The target is holo-[acyl-carrier-protein] synthase from Neorickettsia.

Target sequence: MKKKTSIGVDIVKLSRIEKVLELYQQKFLSRFFDMNEIKEAKAHCGKGMVSYLAKRFAAKEAIIKARGHGIGLAIKQISIRNNCKGKPFIYFKDRMLRNSQISLSDDGDYAIAFVVLGDRI

Starting minibinder sequence: EITLHRLFGFSGFLLMFLIEQLKTREEAIELGEFVYKETGRYSREATIEVIVNEFEEVQAEKQ

A model of the two together, with the target as the first chain:
Amino acid sequence: MKKKTSIGVDIVKLSRIEKVLELYQQKFLSRFFDMNEIKEAKAHCGKGMVSYLAKRFAAKEAIIKARGHGIGLAIKQISIRNNCKGKPFIYFKDRMLRNSQISLSDDGDYAIAFVVLGDRI
Amino acid sequence: EITLHRLFGFSGFLLMFLIEQLKTREEAIELGEFVYKETGRYSREATIEVIVNEFEEVQAEKQ
């Protein structure tokens, strides 16, 4: 049986996310994030919320890159959810992608996401 | 061929979202100026043309 894995990486400016969030608020949130992500984002304050959203946006972009295309994919169907220890996992249509991994980081004005995608989506 | 992804680099989905919010062709031209300043990957005219064309396609779908 063939194992097929792909990698994706993406970097996002926090200031760009902050500006779009300021201008479009819930329109932006509902376009790109599911209810779990929105609820968790709103539990953060100020720049913490922006960092949270930027990391998830970078993650979704990285996942699309690993997939090779975004055709037929609503980006909010991808959900990045932390376990109780704070480790992020990828969900697609509410199912955990058990053969995929993700790592997120931010520093200064940038958030970065790295994805190893082993599931078909 | 110039796609939104190539035009804006890492965030073609964000650029599409911005285009979806526009109401007038003049706003699309202004967005094109901004994207040109931010990226400069293509000429000013080509950048504006791609964004205006995408704006017009989005507007046609709303009608």

All structures and binding outcomes here are computed predictions, not experimental measurements.

The first variant makes the binder swaps F13M, L14F and Q21A. F13 starts against target F32 and I64, L14 against target V20, F28 and F57, and Q21 against target Y24. Predicted binding is reduced, and the starting design remains the incumbent. The variant cannot be placed reliably, so contacts offer no explanation.

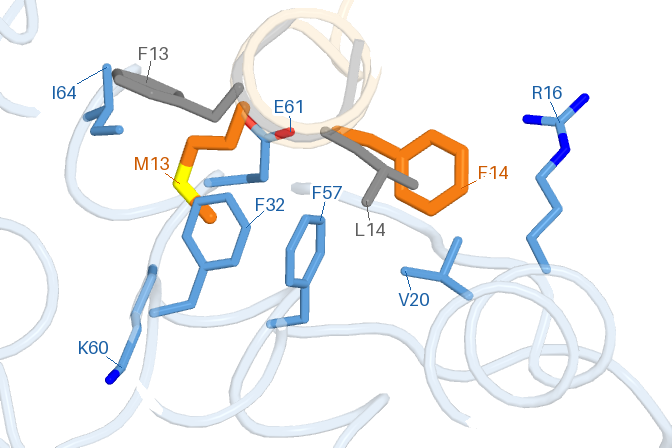
F13M and L14F near target V20, F32, F57 and I64, with old side chains gray, new ones orange and target residues blue. The close-ups each come from a single predicted structure, whose polar contacts are dashed; only those that persist from model to model count as bonds in the text.

M16Y changes a residue in the binder's second helix that only grazes target R31. The swap is predicted to be neutral and is not kept. Tyrosine also just brushes R31, which suggests a peripheral position, although contacts shift at binder F10 and F13.

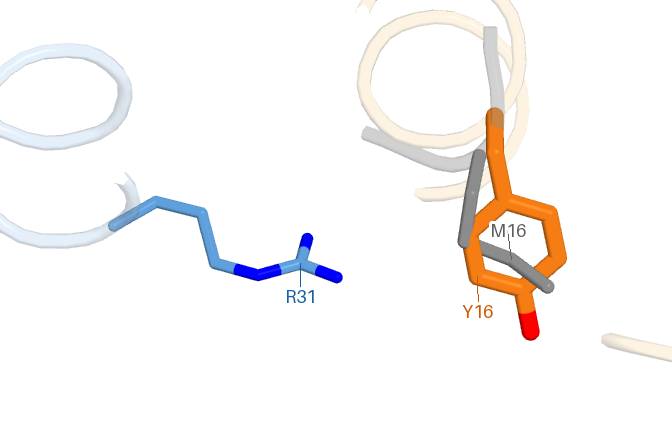
M16Y beside target R31.

F34W enlarges a third-helix residue that has no settled contact with the target. The modelled interaction gets much stronger, and this variant becomes the incumbent. W34 lies against target R16 and K19. The larger indole probably reaches their long, positively charged side chains where phenylalanine falls short.

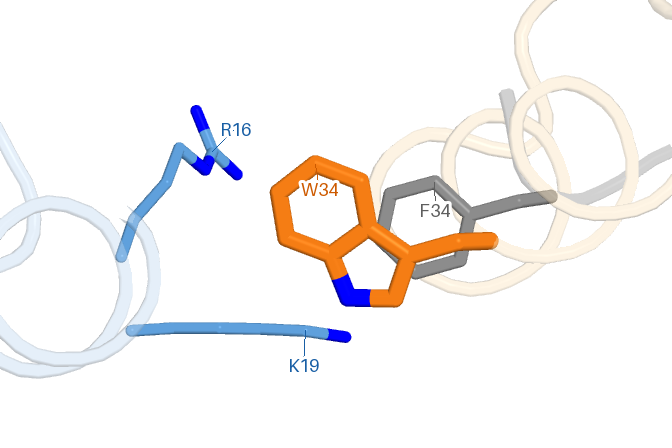
F34W with target R16 and K19.

Next come F10E and L14I, where F10 touches target E61 and L14 meets target V20, F28 and F57. The pair comes out behind in the prediction. E10 forms a salt bridge with target K65 but sits near the like charge of target D10, while I14 retains only target F57. Repulsion, lost hydrophobic contact or both could be responsible.

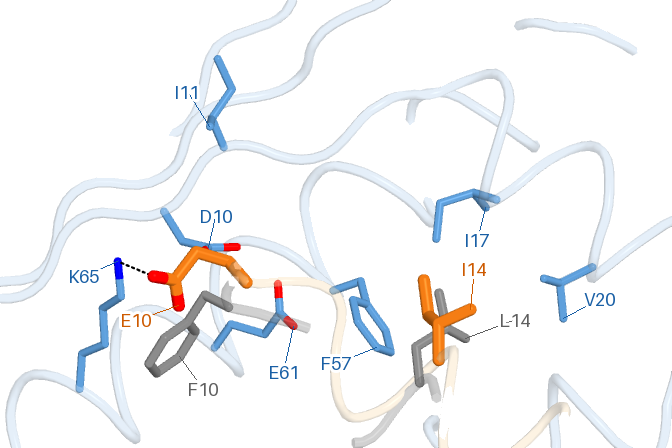
F10E and L14I among target D10, V20, F57, E61 and K65.

L14F alone puts a ring where leucine nestles among target V20, F28 and F57. Predicted binding is greatly reduced. F14 loses target F28, while binder L18 parts from target V20 and binder W34 from target K19. The ring seems too bulky for this site and may displace its neighbours.

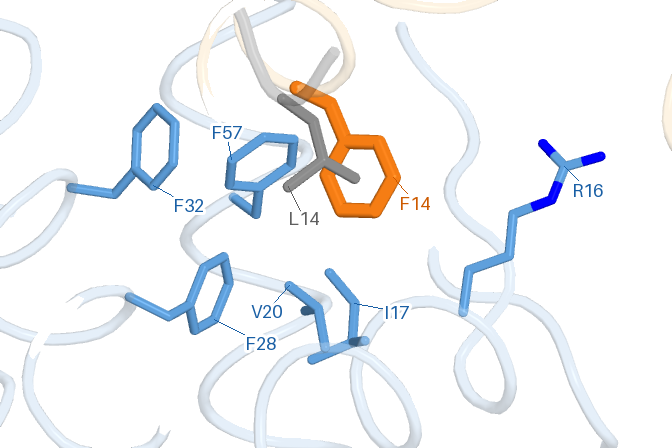
L14F with target V20, F28 and F57.

F17H and W34M alter two aromatic residues. F17 spans target V20, Y24, K27, F28, R31 and F32, and W34 covers target R16 and K19. The result is a far poorer predicted binder, with no dependable bound arrangement. Both swaps give up nonpolar surface, a plausible cause, but their effects cannot be separated.

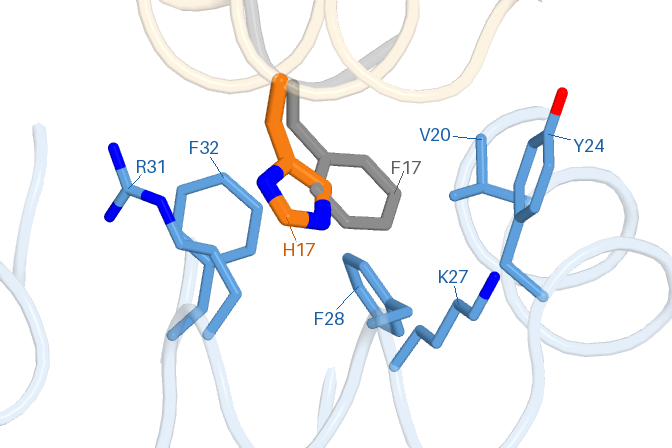
F17H, overlaid on the earlier design's pose, with target V20, Y24, K27, F28, R31 and F32.

F10S, S11F and L18M all fall in the second helix. Beforehand, F10 touches target E61, S11 hydrogen-bonds to it, and L18 meets target V20 and Y24. Predicted binding is improved, and all three swaps join W34 in the incumbent. S10 hydrogen-bonds to target D10 and touches target F57 and E61, F11 leans on target R16, and M18 keeps leucine's partners. Binder H5 gains a hydrogen bond to target E61, and binder L14 reaches target I17. Moving the ring away from the acidic patch may seat the helix better, though no swap is tested alone.

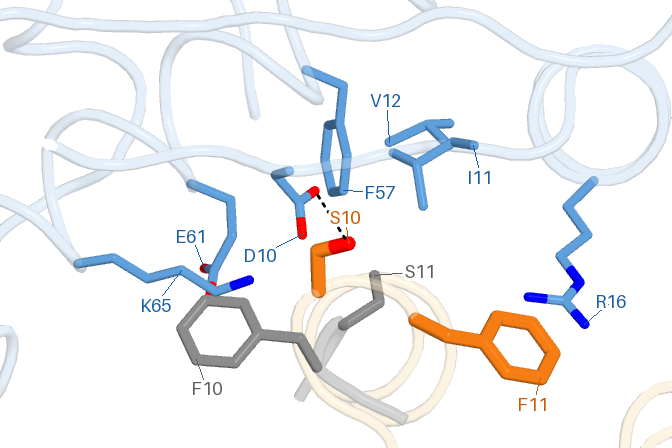
F10S and S11F near target D10, R16, F57 and E61.

L14Y and F17W enlarge the residues facing the target's hydrophobic patch, where L14 contacts target I17, V20, F28 and F57, and F17 lies along target residues from V20 to F32. The modelled interaction gets much weaker. Y14 trades target I17 and F28 for F32, W17 loses target V20, and the salt bridge from binder E20 to target R31 breaks. Overcrowding is a likely reason.

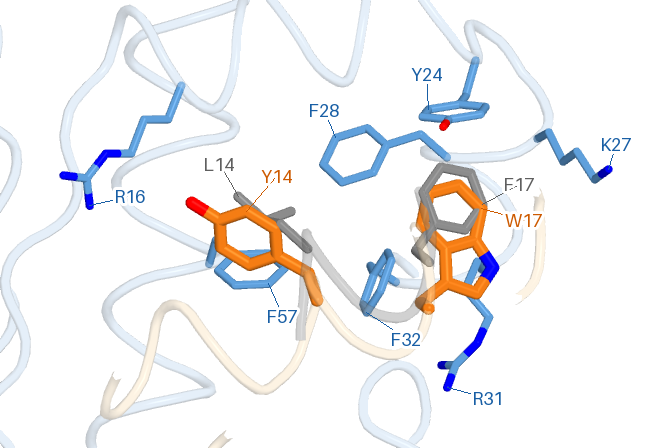
L14Y and F17W with target Y24, F28, R31, F32 and F57.

Another variant combines L14M, E20A and W34D. L14 occupies the hydrophobic patch, E20 pairs with target R31, and W34 rests on target R16 and K19. It comes out far behind in the prediction. M14 touches target R16, I17 and F57 but leaves V20 and F28, and neither A20 nor D34 holds a contact. Even near basic residues, a short acid apparently cannot replace tryptophan's broad face, though any of these swaps may contribute.

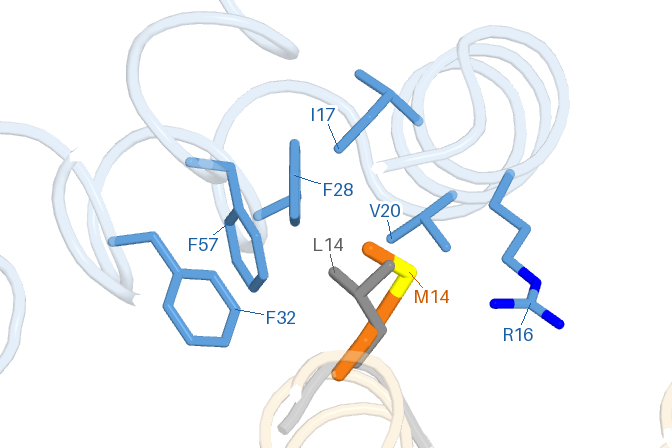
L14M among target R16, I17, V20, F28 and F57.

F11P and E38M replace two partners of target R16. F11 lies against it, while E38 makes a backbone hydrogen bond with it and salt bridges to both it and target K13. The combination is predicted to be strongly deleterious. M38 only skims those basic residues, P11 meets target E61 and K65, and binder H5 and S10 lose their hydrogen bonds to the target. Lost charge pairing and a backbone distorted by proline are both plausible causes.

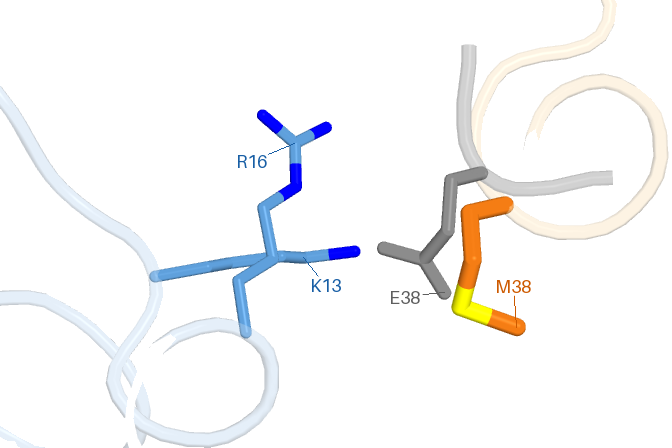
E38M beside target K13 and R16.

I2H, F17W and W34D change a loop residue with no lasting target contact, the ring spanning target V20 to F32, and the indole on target R16 and K19. Predicted binding drops sharply. H2 and D34 find no stable partner, and W17 again loses target V20. The losses at binder positions 17 and 34 probably outweigh a new hydrogen bond from binder Q21 to target K27.

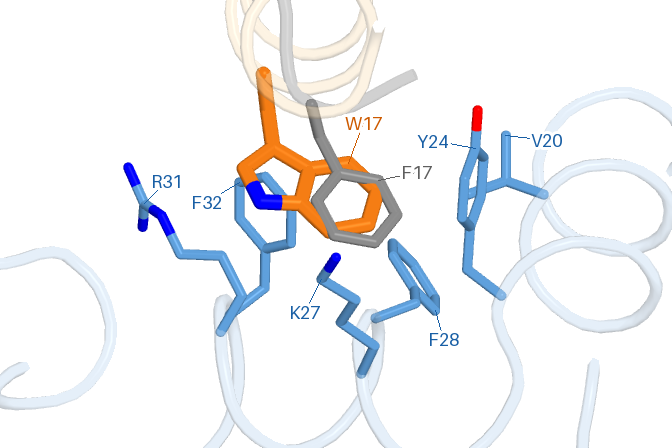
F17W with target V20, Y24, K27, F28, R31 and F32.

M18F replaces the methionine lying against target V20 and Y24. This is a much poorer predicted binder. F18 keeps both partners, but farther off, binder H5 loses target E61 and binder S10 loses target F57. The rigid ring may shift the whole binder, as the local contacts alone do not explain the drop.

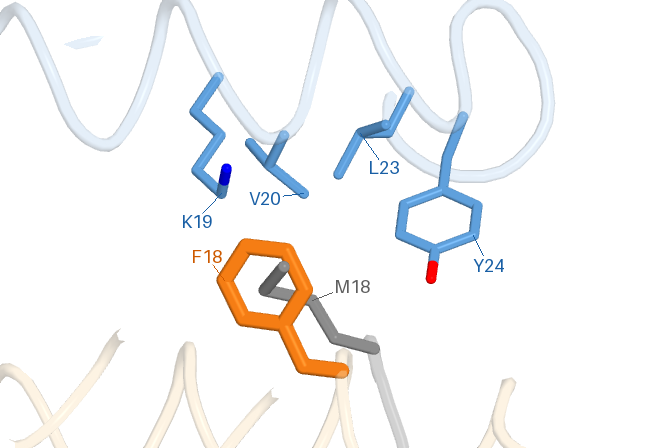
M18F near target K19, V20, L23 and Y24.

L14G and Q21K change the leucine among target I17, V20, F28 and F57 and the glutamine beside target Y24. The modelled interaction gets much weaker. No trustworthy placement emerges, so the new contacts are unknown. Glycine probably leaves the hydrophobic patch unfilled and loosens the helix, though the lysine may also play a part.

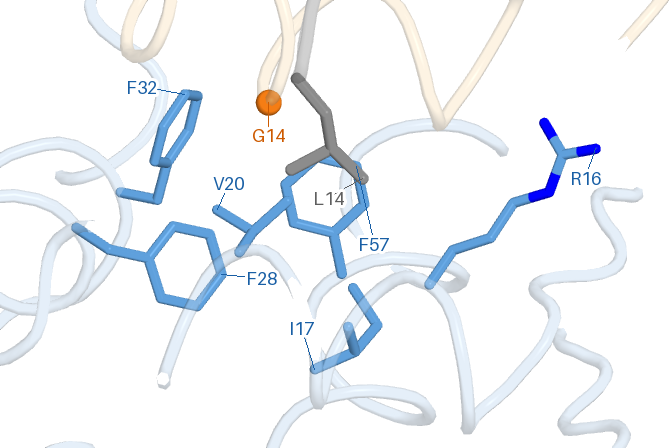
L14G among target I17, V20, F28 and F57.

F13R and M18I come together, with F13 touching target I64 and I75, and M18 touching target V20 and Y24. The variant comes out ahead in the prediction and becomes the incumbent. R13 exchanges the hydrophobic contacts for a salt bridge with target E61, I18 keeps methionine's partners, and binder E38 adds close contact with target R16. The new charge pair may drive the gain, but isoleucine's compact shape could also help.

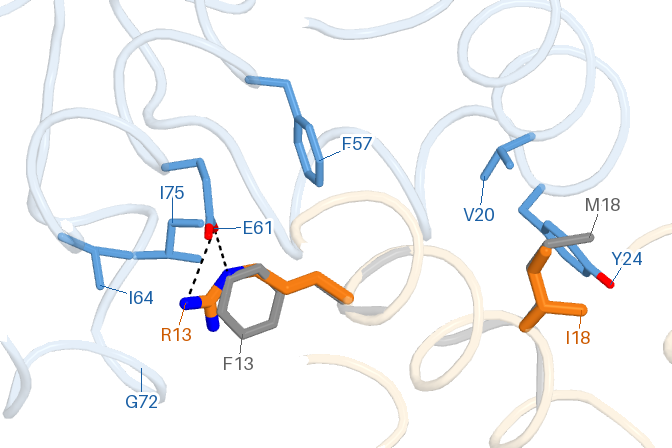
F13R and M18I with target V20, Y24, E61, I64 and I75.

F17I and Q21H replace the ring that spans target V20, Y24, K27, F28, R31 and F32 and the glutamine resting on target Y24. Predicted binding is greatly reduced. Binder I17 reaches only target F28 and R31, while H21 touches target Y24 and K27. Binder L14 also loses target F28, and binder W34 loses target R16. Isoleucine likely covers too little of this broad surface, although the histidine's share cannot be separated.

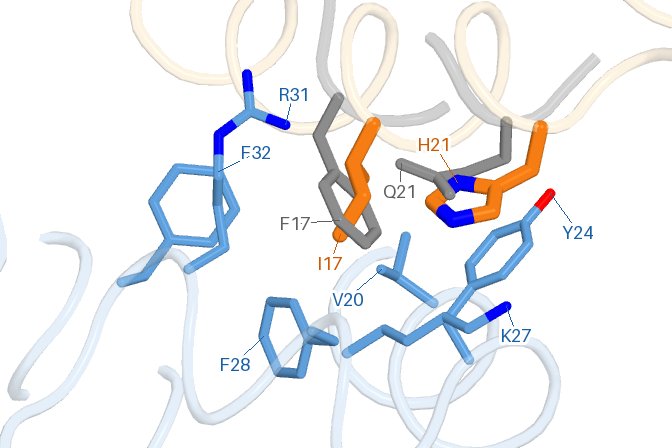
F17I and Q21H with target V20, Y24, K27, F28, R31 and F32.

E20D shortens the acid that forms a salt bridge with target R31. Predicted binding is essentially unchanged, and the incumbent stays. D20 makes no lasting contact, while binder R13 picks up target F32 and F57. The bridge may add little, or the new contacts may offset its loss.

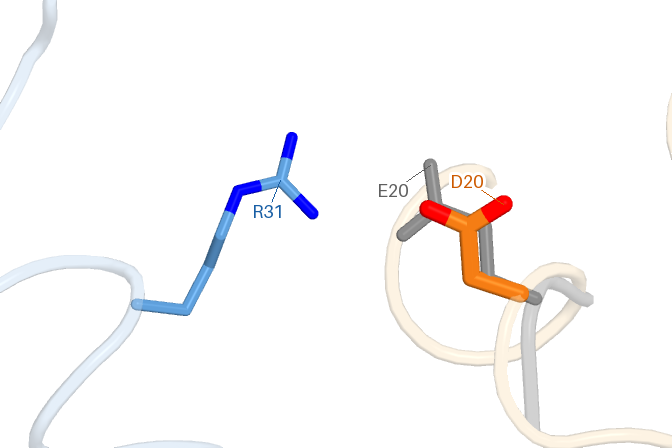
E20D beside target R31.

The best design overall carries F10S, S11F, F13R, L18I and F34W relative to the start. It is a far better predicted binder, with a confidently modelled interface.

Final sequence: EITLHRLFGSFGRLLMFIIEQLKTREEAIELGEWVYKETGRYSREATIEVIVNEFEEVQAEKQ

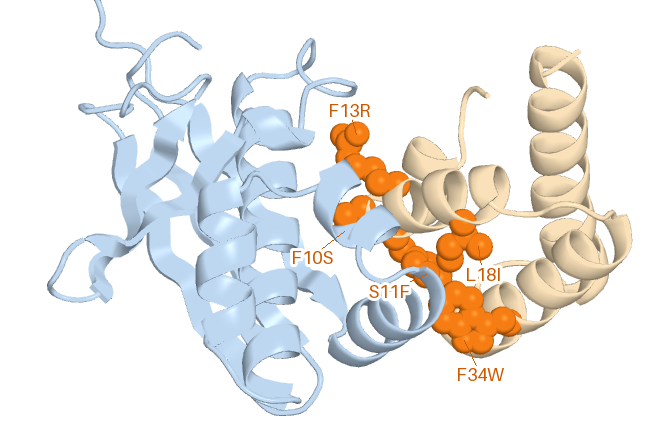
The whole final complex, with the target pale blue, the binder pale orange and the side chains that differ from the start as orange spheres.

Against this target, the predictions favor a snug hydrophobic centre on the binder's second helix: leucine at 14 among target I17, V20, F28 and F57, phenylalanine at 17 across the surface around target Y24, F28 and F32, and a nonaromatic hydrophobic residue such as isoleucine or methionine at 18. For the target's basic patch of K13, R16 and K19, they favor tryptophan at binder position 34, the only swap predicted to help on its own, and, on evidence from combined swaps, phenylalanine at 11 and glutamate at 38. Facing the acidic target D10 and E61, the best design offers polar or positive side chains in H5, S10 and R13. Binder positions 16 and 20 tolerate the single swaps tried there.

The predictions disfavor phenylalanine at binder positions 14 and 18, and every variant that replaces L14, F17 or W34 falls behind, though usually with other swaps alongside. An acid at binder position 10, next to target D10, and proline at 11 also appear best avoided.